# Side chains at the interface of a minibinder and a Levilactobacillus YorD domain protein

The target was the bacteriophage SP-beta YorD domain-containing protein from Levilactobacillus, or possibly one domain of it.

Target sequence: MAKTVPVYVSVNADNNTITEQPAVEAADGLIEMWVTPVMQEYIIRNWNKYLVVDGIFKRTVDTLPDLSTDYLIHQNEVLQGQLQASASDLKQAKQDAANALAENKELKSANELTQQGLMEAVDYLSSQLTPASTTTGTDSTATSSAAPASSAASES

Starting minibinder sequence: SRKIALRSLINALNFYLDNSDFSSISVEELRLVLEIFFSWVEESFDVVFDDKEEIIEELLEEFEEARDEGDVELFKEAAEEILLERND

Structure prediction before any mutation:
Amino acid sequence: MAKTVPVYVSVNADNNTITEQPAVEAADGLIEMWVTPVMQEYIIRNWNKYLVVDGIFKRTVDTLPDLSTDYLIHQNEVLQGQLQASASDLKQAKQDAANALAENKELKSANELTQQGLMEAVDYLSSQLTPASTTTGTDSTATSSAAPASSAASES
Amino acid sequence: SRKIALRSLINALNFYLDNSDFSSISVEELRLVLEIFFSWVEESFDVVFDDKEEIIEELLEEFEEARDEGDVELFKEAAEEILLERND
Repeated sequence: MAKTVPVYVSVNADNNTITEQPAVEAADGLIEMWVTPVMQEYIIRNWNKYLVVDGIFKRTVDTLPDLSTDYLIHQNEVLQGQLQASASDLKQAKQDAANALAENKELKSANELTQQGLMEAVDYLSSQLTPASTTTGTDSTATSSAAPASSAASES
Repeated sequence: SRKIALRSLINALNFYLDNSDFSSISVEELRLVLEIFFSWVEESFDVVFDDKEEIIEELLEEFEEARDEGDVELFKEAAEEILLERND
């Protein structure tokens, strides 16, 4: 669920600067602005870097003041989570359909593998190539005696 | 109301842009962000923007132009104009 939170800002009308640290409670003379919780926290900490024009925060000079990489990664993760939660109605249906298709494909592949692989294993175990081919010294089995007499594997 | 919702959307968008590498944002990424911000303000302020898909496409066109110029402030100004004009 997306939530807006308020910030209450004292603005100098002559130059649009913020005159004091913004508050989370209304008071006379403060401009009410609705923002995300992440932005609220950032604005309260970094208010001196913003002007307010017509209810919009405008950054003054520095482009990337003091956000840490960890903060930006966390903000991005929160926004991505809210993105899935907030816009999910139609996109959920698409994702559910994609997941169902992937599951059907996996089930189909697993069914095919189960049928083929188990039958190959059973046939291999049941088949009896014990005549001499395992003991013949041709190095076709370099190896041998290996009663593995034929693998269920493809020829490799 | 719609005016407050649009200003909240602009503030969220500007904050996202200021904390992103503008030249690295893809059109698909920004479309998704805009859809989220519209859903966010629609739910928070109990409003509906019937033309939001049109607005998003217009914003994406301005975004591509501003990204080609490397000028995030150009996009912010265009987005504000597009969003506030539709409110008024």

All structures here were computed, so every effect on binding is a prediction and not a measurement.

## The margins of the interface: helices 3 and 2

The first trial made E54->D in binder helix 3, shortening a glutamate that had no consistent contact with the target. The mutation was predicted to be neutral, and the starting design remained the parent, the best design so far and the basis for the next trial. The aspartate did not engage the target either. Keeping the same charge away from the binding surface probably left little to change.

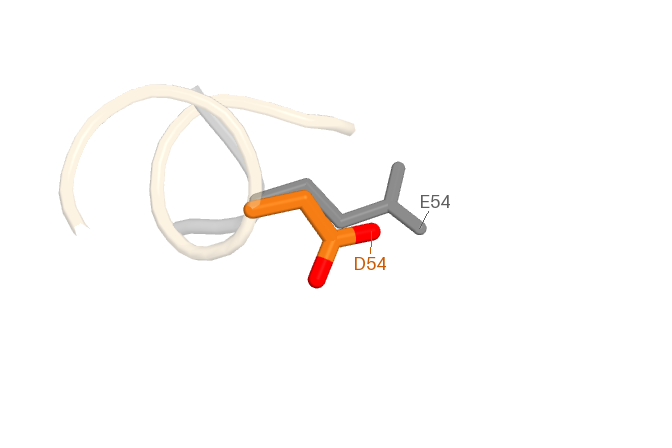
The binder's E54->D site, with the old side chain in gray and the new one in orange; target residues, blue in close-ups, are too distant to appear here. Here and below, any dashes link polar atoms that lie close in one sampled model; the text counts only contacts that most of the models share.

Next came E43->L in helix 2, at another glutamate without a steady partner on the target. This variant ranked far worse and was dropped. The model could no longer place the binder with confidence, and the parent's contacts did not explain why. The position lay near the target's N-terminus, so one possibility is that a negative charge suited those surroundings better than a hydrophobic group.

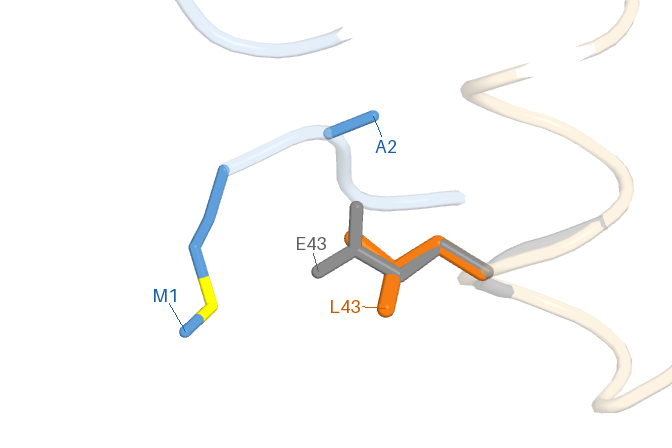
E43->L near target M1 and A2, with the variant superimposed on the parent's pose.

## Helix 1 against target I56, M39 and Y42

The mutation I10->Y put a large aromatic ring in helix 1, where the isoleucine had rested against target I56. Predicted affinity was lower, so I10 stayed. The tyrosine still met target I56, and binder R7, N11 and L84 now touched that residue too, while binder E80 lost its contact with it. The ring may have forced a less favorable arrangement around a spot that a compact aliphatic side chain already fitted.

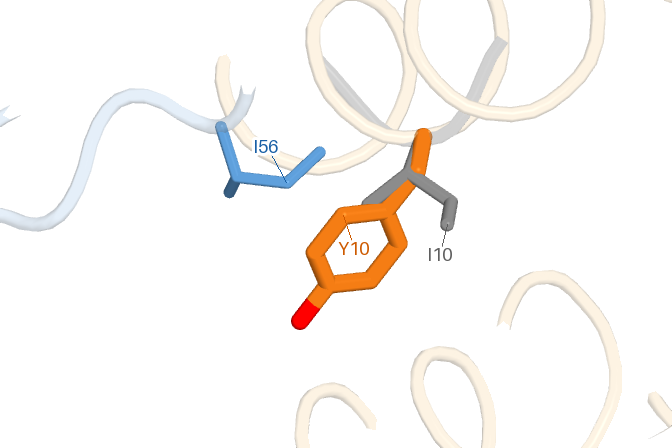
I10->Y beside target I56, with the parent binder superimposed on the new pose.

Further along helix 1, F15->W enlarged the phenylalanine that sat on a hydrophobic patch formed by target V38, M39 and Y42. By the model, the variant was less likely to bind, and it was not kept. The tryptophan retained V38 and M39 but lost Y42. Elsewhere, binder R7 gained contact with target I56, and binder W40 formed a hydrogen bond to target T4. The indole was probably too bulky to settle against the whole patch as the phenyl ring had.

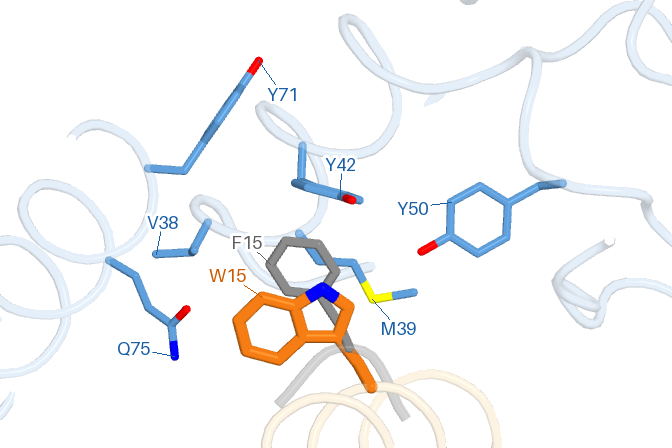
F15->W among target residues including V38, M39, Y42 and Y50.

## The surface around target T4 and W34

In helix 2, S44->L replaced a small polar residue that lay against target T4. The mutation was predicted to be harmful, and the serine was retained. The leucine reached target W34 as well as T4, while binder R7 picked up target I56 and binder N11 packed against target F57. Those added contacts did not account for the result. A small hydroxyl-bearing side chain may simply be a better neighbor for a threonine in a loop.

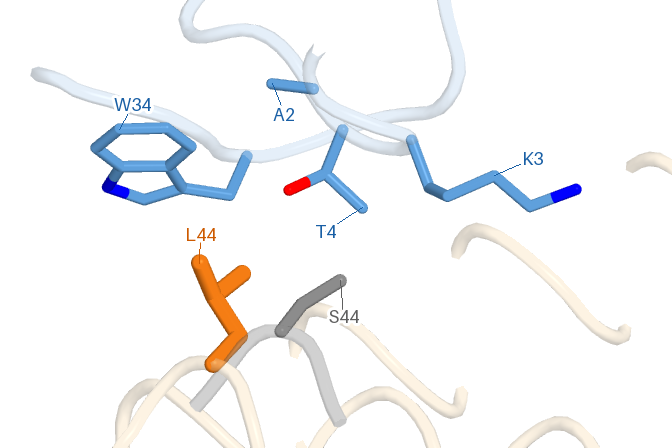
S44->L with target A2, K3, T4 and W34.

The following trial, A12->M, lengthened a helix 1 alanine that only grazed target T36 and M39. This design ranked better and became the parent. The methionine extended to target T4, V35 and T36, and binder W40 gave up its contacts with T4 and V35. A flexible, nonpolar side chain probably filled space that alanine could not reach, letting helix 1 take over surface previously covered from helix 2.

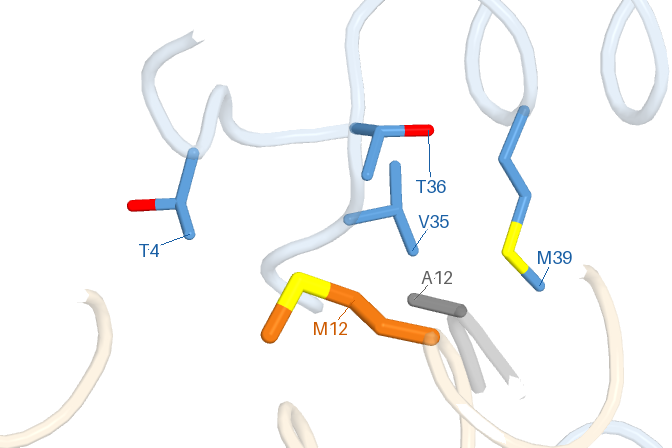
A12->M with target T4, V35, T36 and M39.

## Helix 1 beside target R59, L64 and L67

With M12 in place, N19->H changed an asparagine whose packing partner was target L67. Predicted affinity rose, and the design carrying both M12 and H19 became the parent. The histidine kept L67 and added target Y42 and L64, while neighboring binder D18 settled against target R59. The flat imidazole likely bridged the tyrosine and the leucines better than an amide could, while remaining polar enough for partial exposure to water.

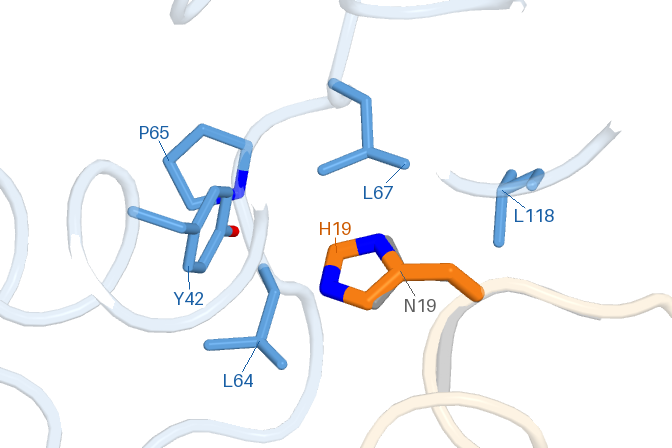
N19->H near target Y42, L64, P65 and L67, with the parent binder overlaid on the new pose.

One position back, D18->F replaced an aspartate that lay against target R59 and L64 and formed a salt bridge with that arginine. The mutation was predicted to be strongly deleterious and was discarded. The phenylalanine touched the same residues, but the salt bridge was gone, and binder I4 lost contact with target W34. Since local packing survived, the likeliest reading is that the charge was what counted: a ring could cover the arginine but could not neutralize it.

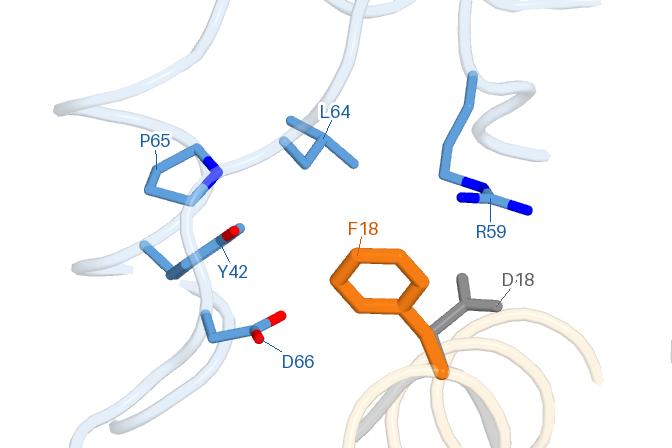
D18->F near target Y42, R59 and L64, with the parent binder overlaid on the new pose.

## Along the face formed by helices 1 and 2

Near the beginning of helix 1, I4->E introduced a charge where the isoleucine had leaned on target W34. Predicted affinity was about the same, and the parent was unchanged. The glutamate found no lasting partner. Binder M12 regained a contact with target V35 that the current parent lacked, while binder N11 and S44 stopped packing against target M39 and T4, respectively. The isoleucine's contact appeared dispensable, perhaps because binder S8 and F45 also covered W34.

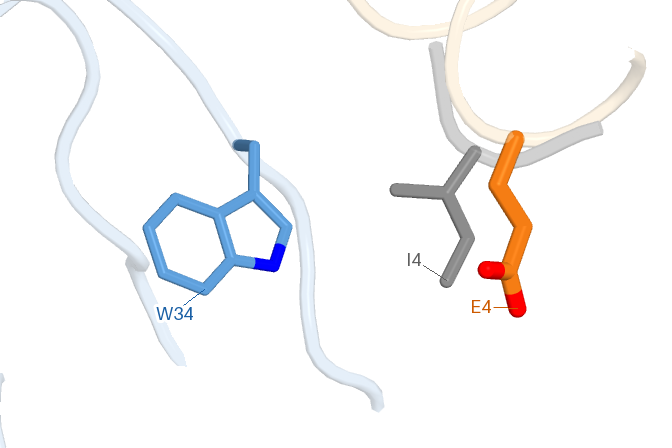
I4->E beside target W34.

The mutation E35->A trimmed a helix 2 glutamate that made no regular contact with the target. It was predicted to be harmless, though it offered no gain and was not carried forward. The alanine also stayed clear of the target, which suggested that this position had little to do with recognition.

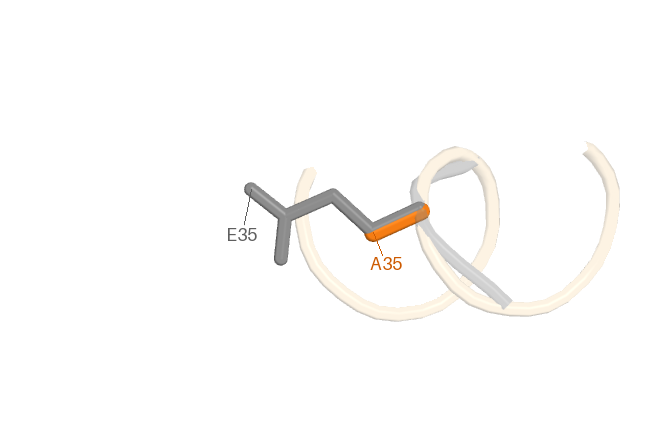
E35->A with the parent binder superimposed on the new pose and no target residue near enough to draw.

F15->W was then tried on the parent containing M12 and H19, in which the phenylalanine contacted target M39, Y42 and L67. The variant ranked far worse, and F15 stayed. No reliable binding arrangement emerged, so there were no new contacts to interpret. As before, excess bulk was a plausible cause, and the larger neighbors at binder positions 12 and 19 may have left even less room for an indole.

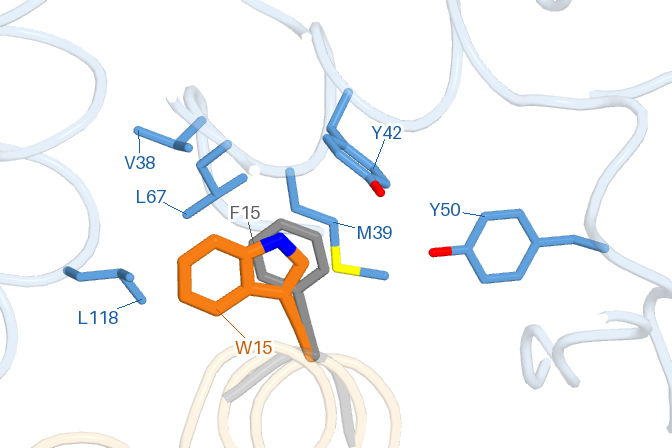
F15->W placed on the parent's pose, among target residues including V38, M39, Y42 and L67.

Back in helix 2, L32->E exchanged a leucine with no stable target contact for an acidic residue. By the model, binding was about as likely as before, and the parent stood. The glutamate did not take hold of the target either. Tolerance of such different side chains suggested a fairly exposed position outside the binding site.

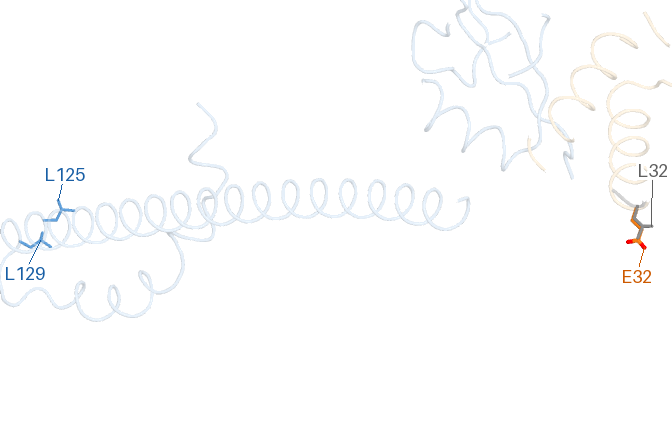
L32->E with target L125 and L129.

The next trial returned to the binder isoleucine that lay against target I56, this time with I10->R. Predicted affinity was much lower, and the mutation was rejected. The model failed to settle on a convincing complex. Arginine would have brought a long, charged side chain to a hydrophobic contact, close to the like charge of target K58. Together with the tyrosine result, this pointed to a site that preferred a compact, nonpolar residue.

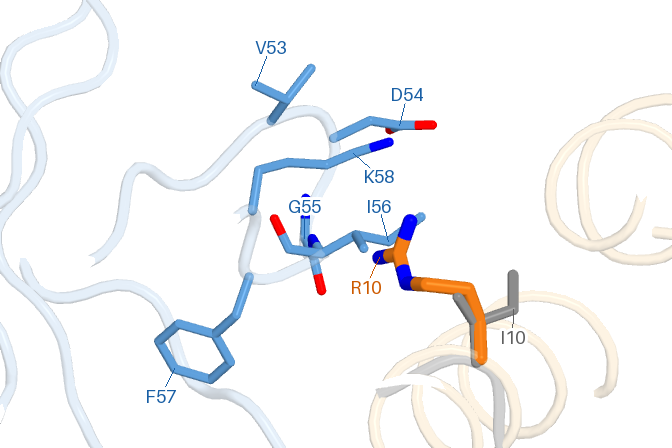
I10->R placed on the parent's pose, alongside the target segment from V53 to K58.

The mutation W40->V removed a large ring from helix 2, where it touched target K3 and T36 in the parent. The change was predicted to be neutral and was not adopted. The valine contacted target A2 instead. The tryptophan seemed to contribute little in this background, possibly because binder M12 already covered target T36.

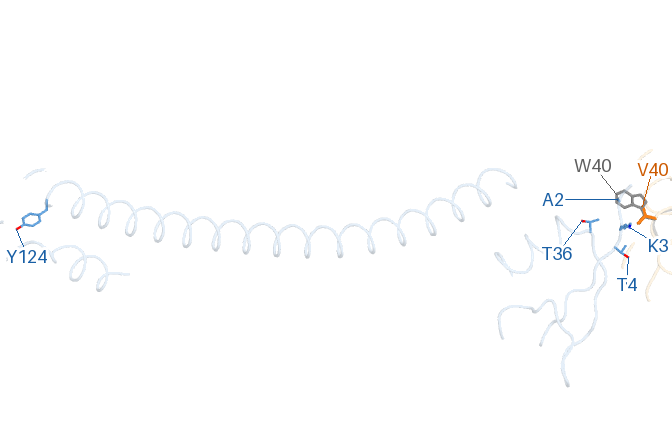
W40->V with target residues including A2, K3, T4 and T36.

Also in helix 2, V33->L modestly enlarged a hydrophobic residue that had no persistent contact with the target. The variant ranked about level with the parent, which was retained. The leucine likewise stayed out of the interface, and although binder S44 lost its packing against target T4, the binder apparently absorbed the extra volume at little cost.

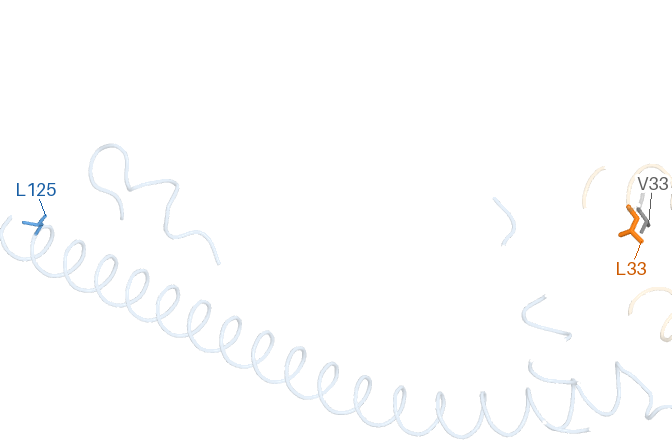
V33->L with target L125.

## The whole interface

The best design carried A12->M/N19->H and ranked far better than the starting minibinder. Each mutation had been predicted to be beneficial in its own trial, and the resulting interface was modeled with confidence.

Final minibinder sequence: SRKIALRSLINMLNFYLDHSDFSSISVEELRLVLEIFFSWVEESFDVVFDDKEEIIEELLEEFEEARDEGDVELFKEAAEEILLERND

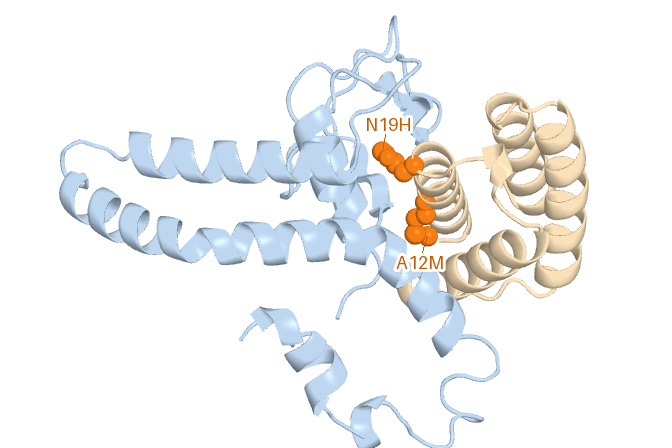
The whole final complex, with the target in pale blue, the binder in pale orange and the side chains that differ from the start as orange spheres.

Helix 1 carried most of this interface. Binder S8 hydrogen-bonded to the backbone of target W34, and binder N11 to the backbone of target G55 and F57. Binder R7 held target D54 through both a backbone hydrogen bond and a salt bridge. None of these positions was mutated, so the case for keeping them rested on the modeled structure alone.

Around those polar anchors, the predictions favored side chains matched in size to each patch. They preferred a compact aliphatic residue at binder position 10 against target I56, methionine over alanine at position 12 beside target T36, and phenylalanine at position 15 on target M39, Y42 and L67. At position 19 they favored a histidine ring spanning target Y42, L64 and L67, and at position 44 a small serine, which in the final model hydrogen-bonded to target T4.

The predictions also favored acidic partners for the target's basic residues, most clearly binder D18 opposite target R59. Binder E43 formed a salt bridge with target K3 in the final model, which may help explain its earlier sensitivity to mutation. From helix 4, binder E73 and E80 paired with target R59 and K58, respectively, while binder K76 sat close to the like charge of R59; these positions went untested. Binder positions 4, 32, 33, 35, 40 and 54 tolerated the substitutions tried without a predicted gain.

The changes to avoid, by the model, were tyrosine or arginine at binder position 10, tryptophan at 15, leucine at 44, and hydrophobic replacements for the acids at 18 and 43. Overall, the predictions favored keeping the charge pairs and the side chains that already fitted, and adding reach at positions 12 and 19, where shorter residues had left nearby target surface unused by helix 1.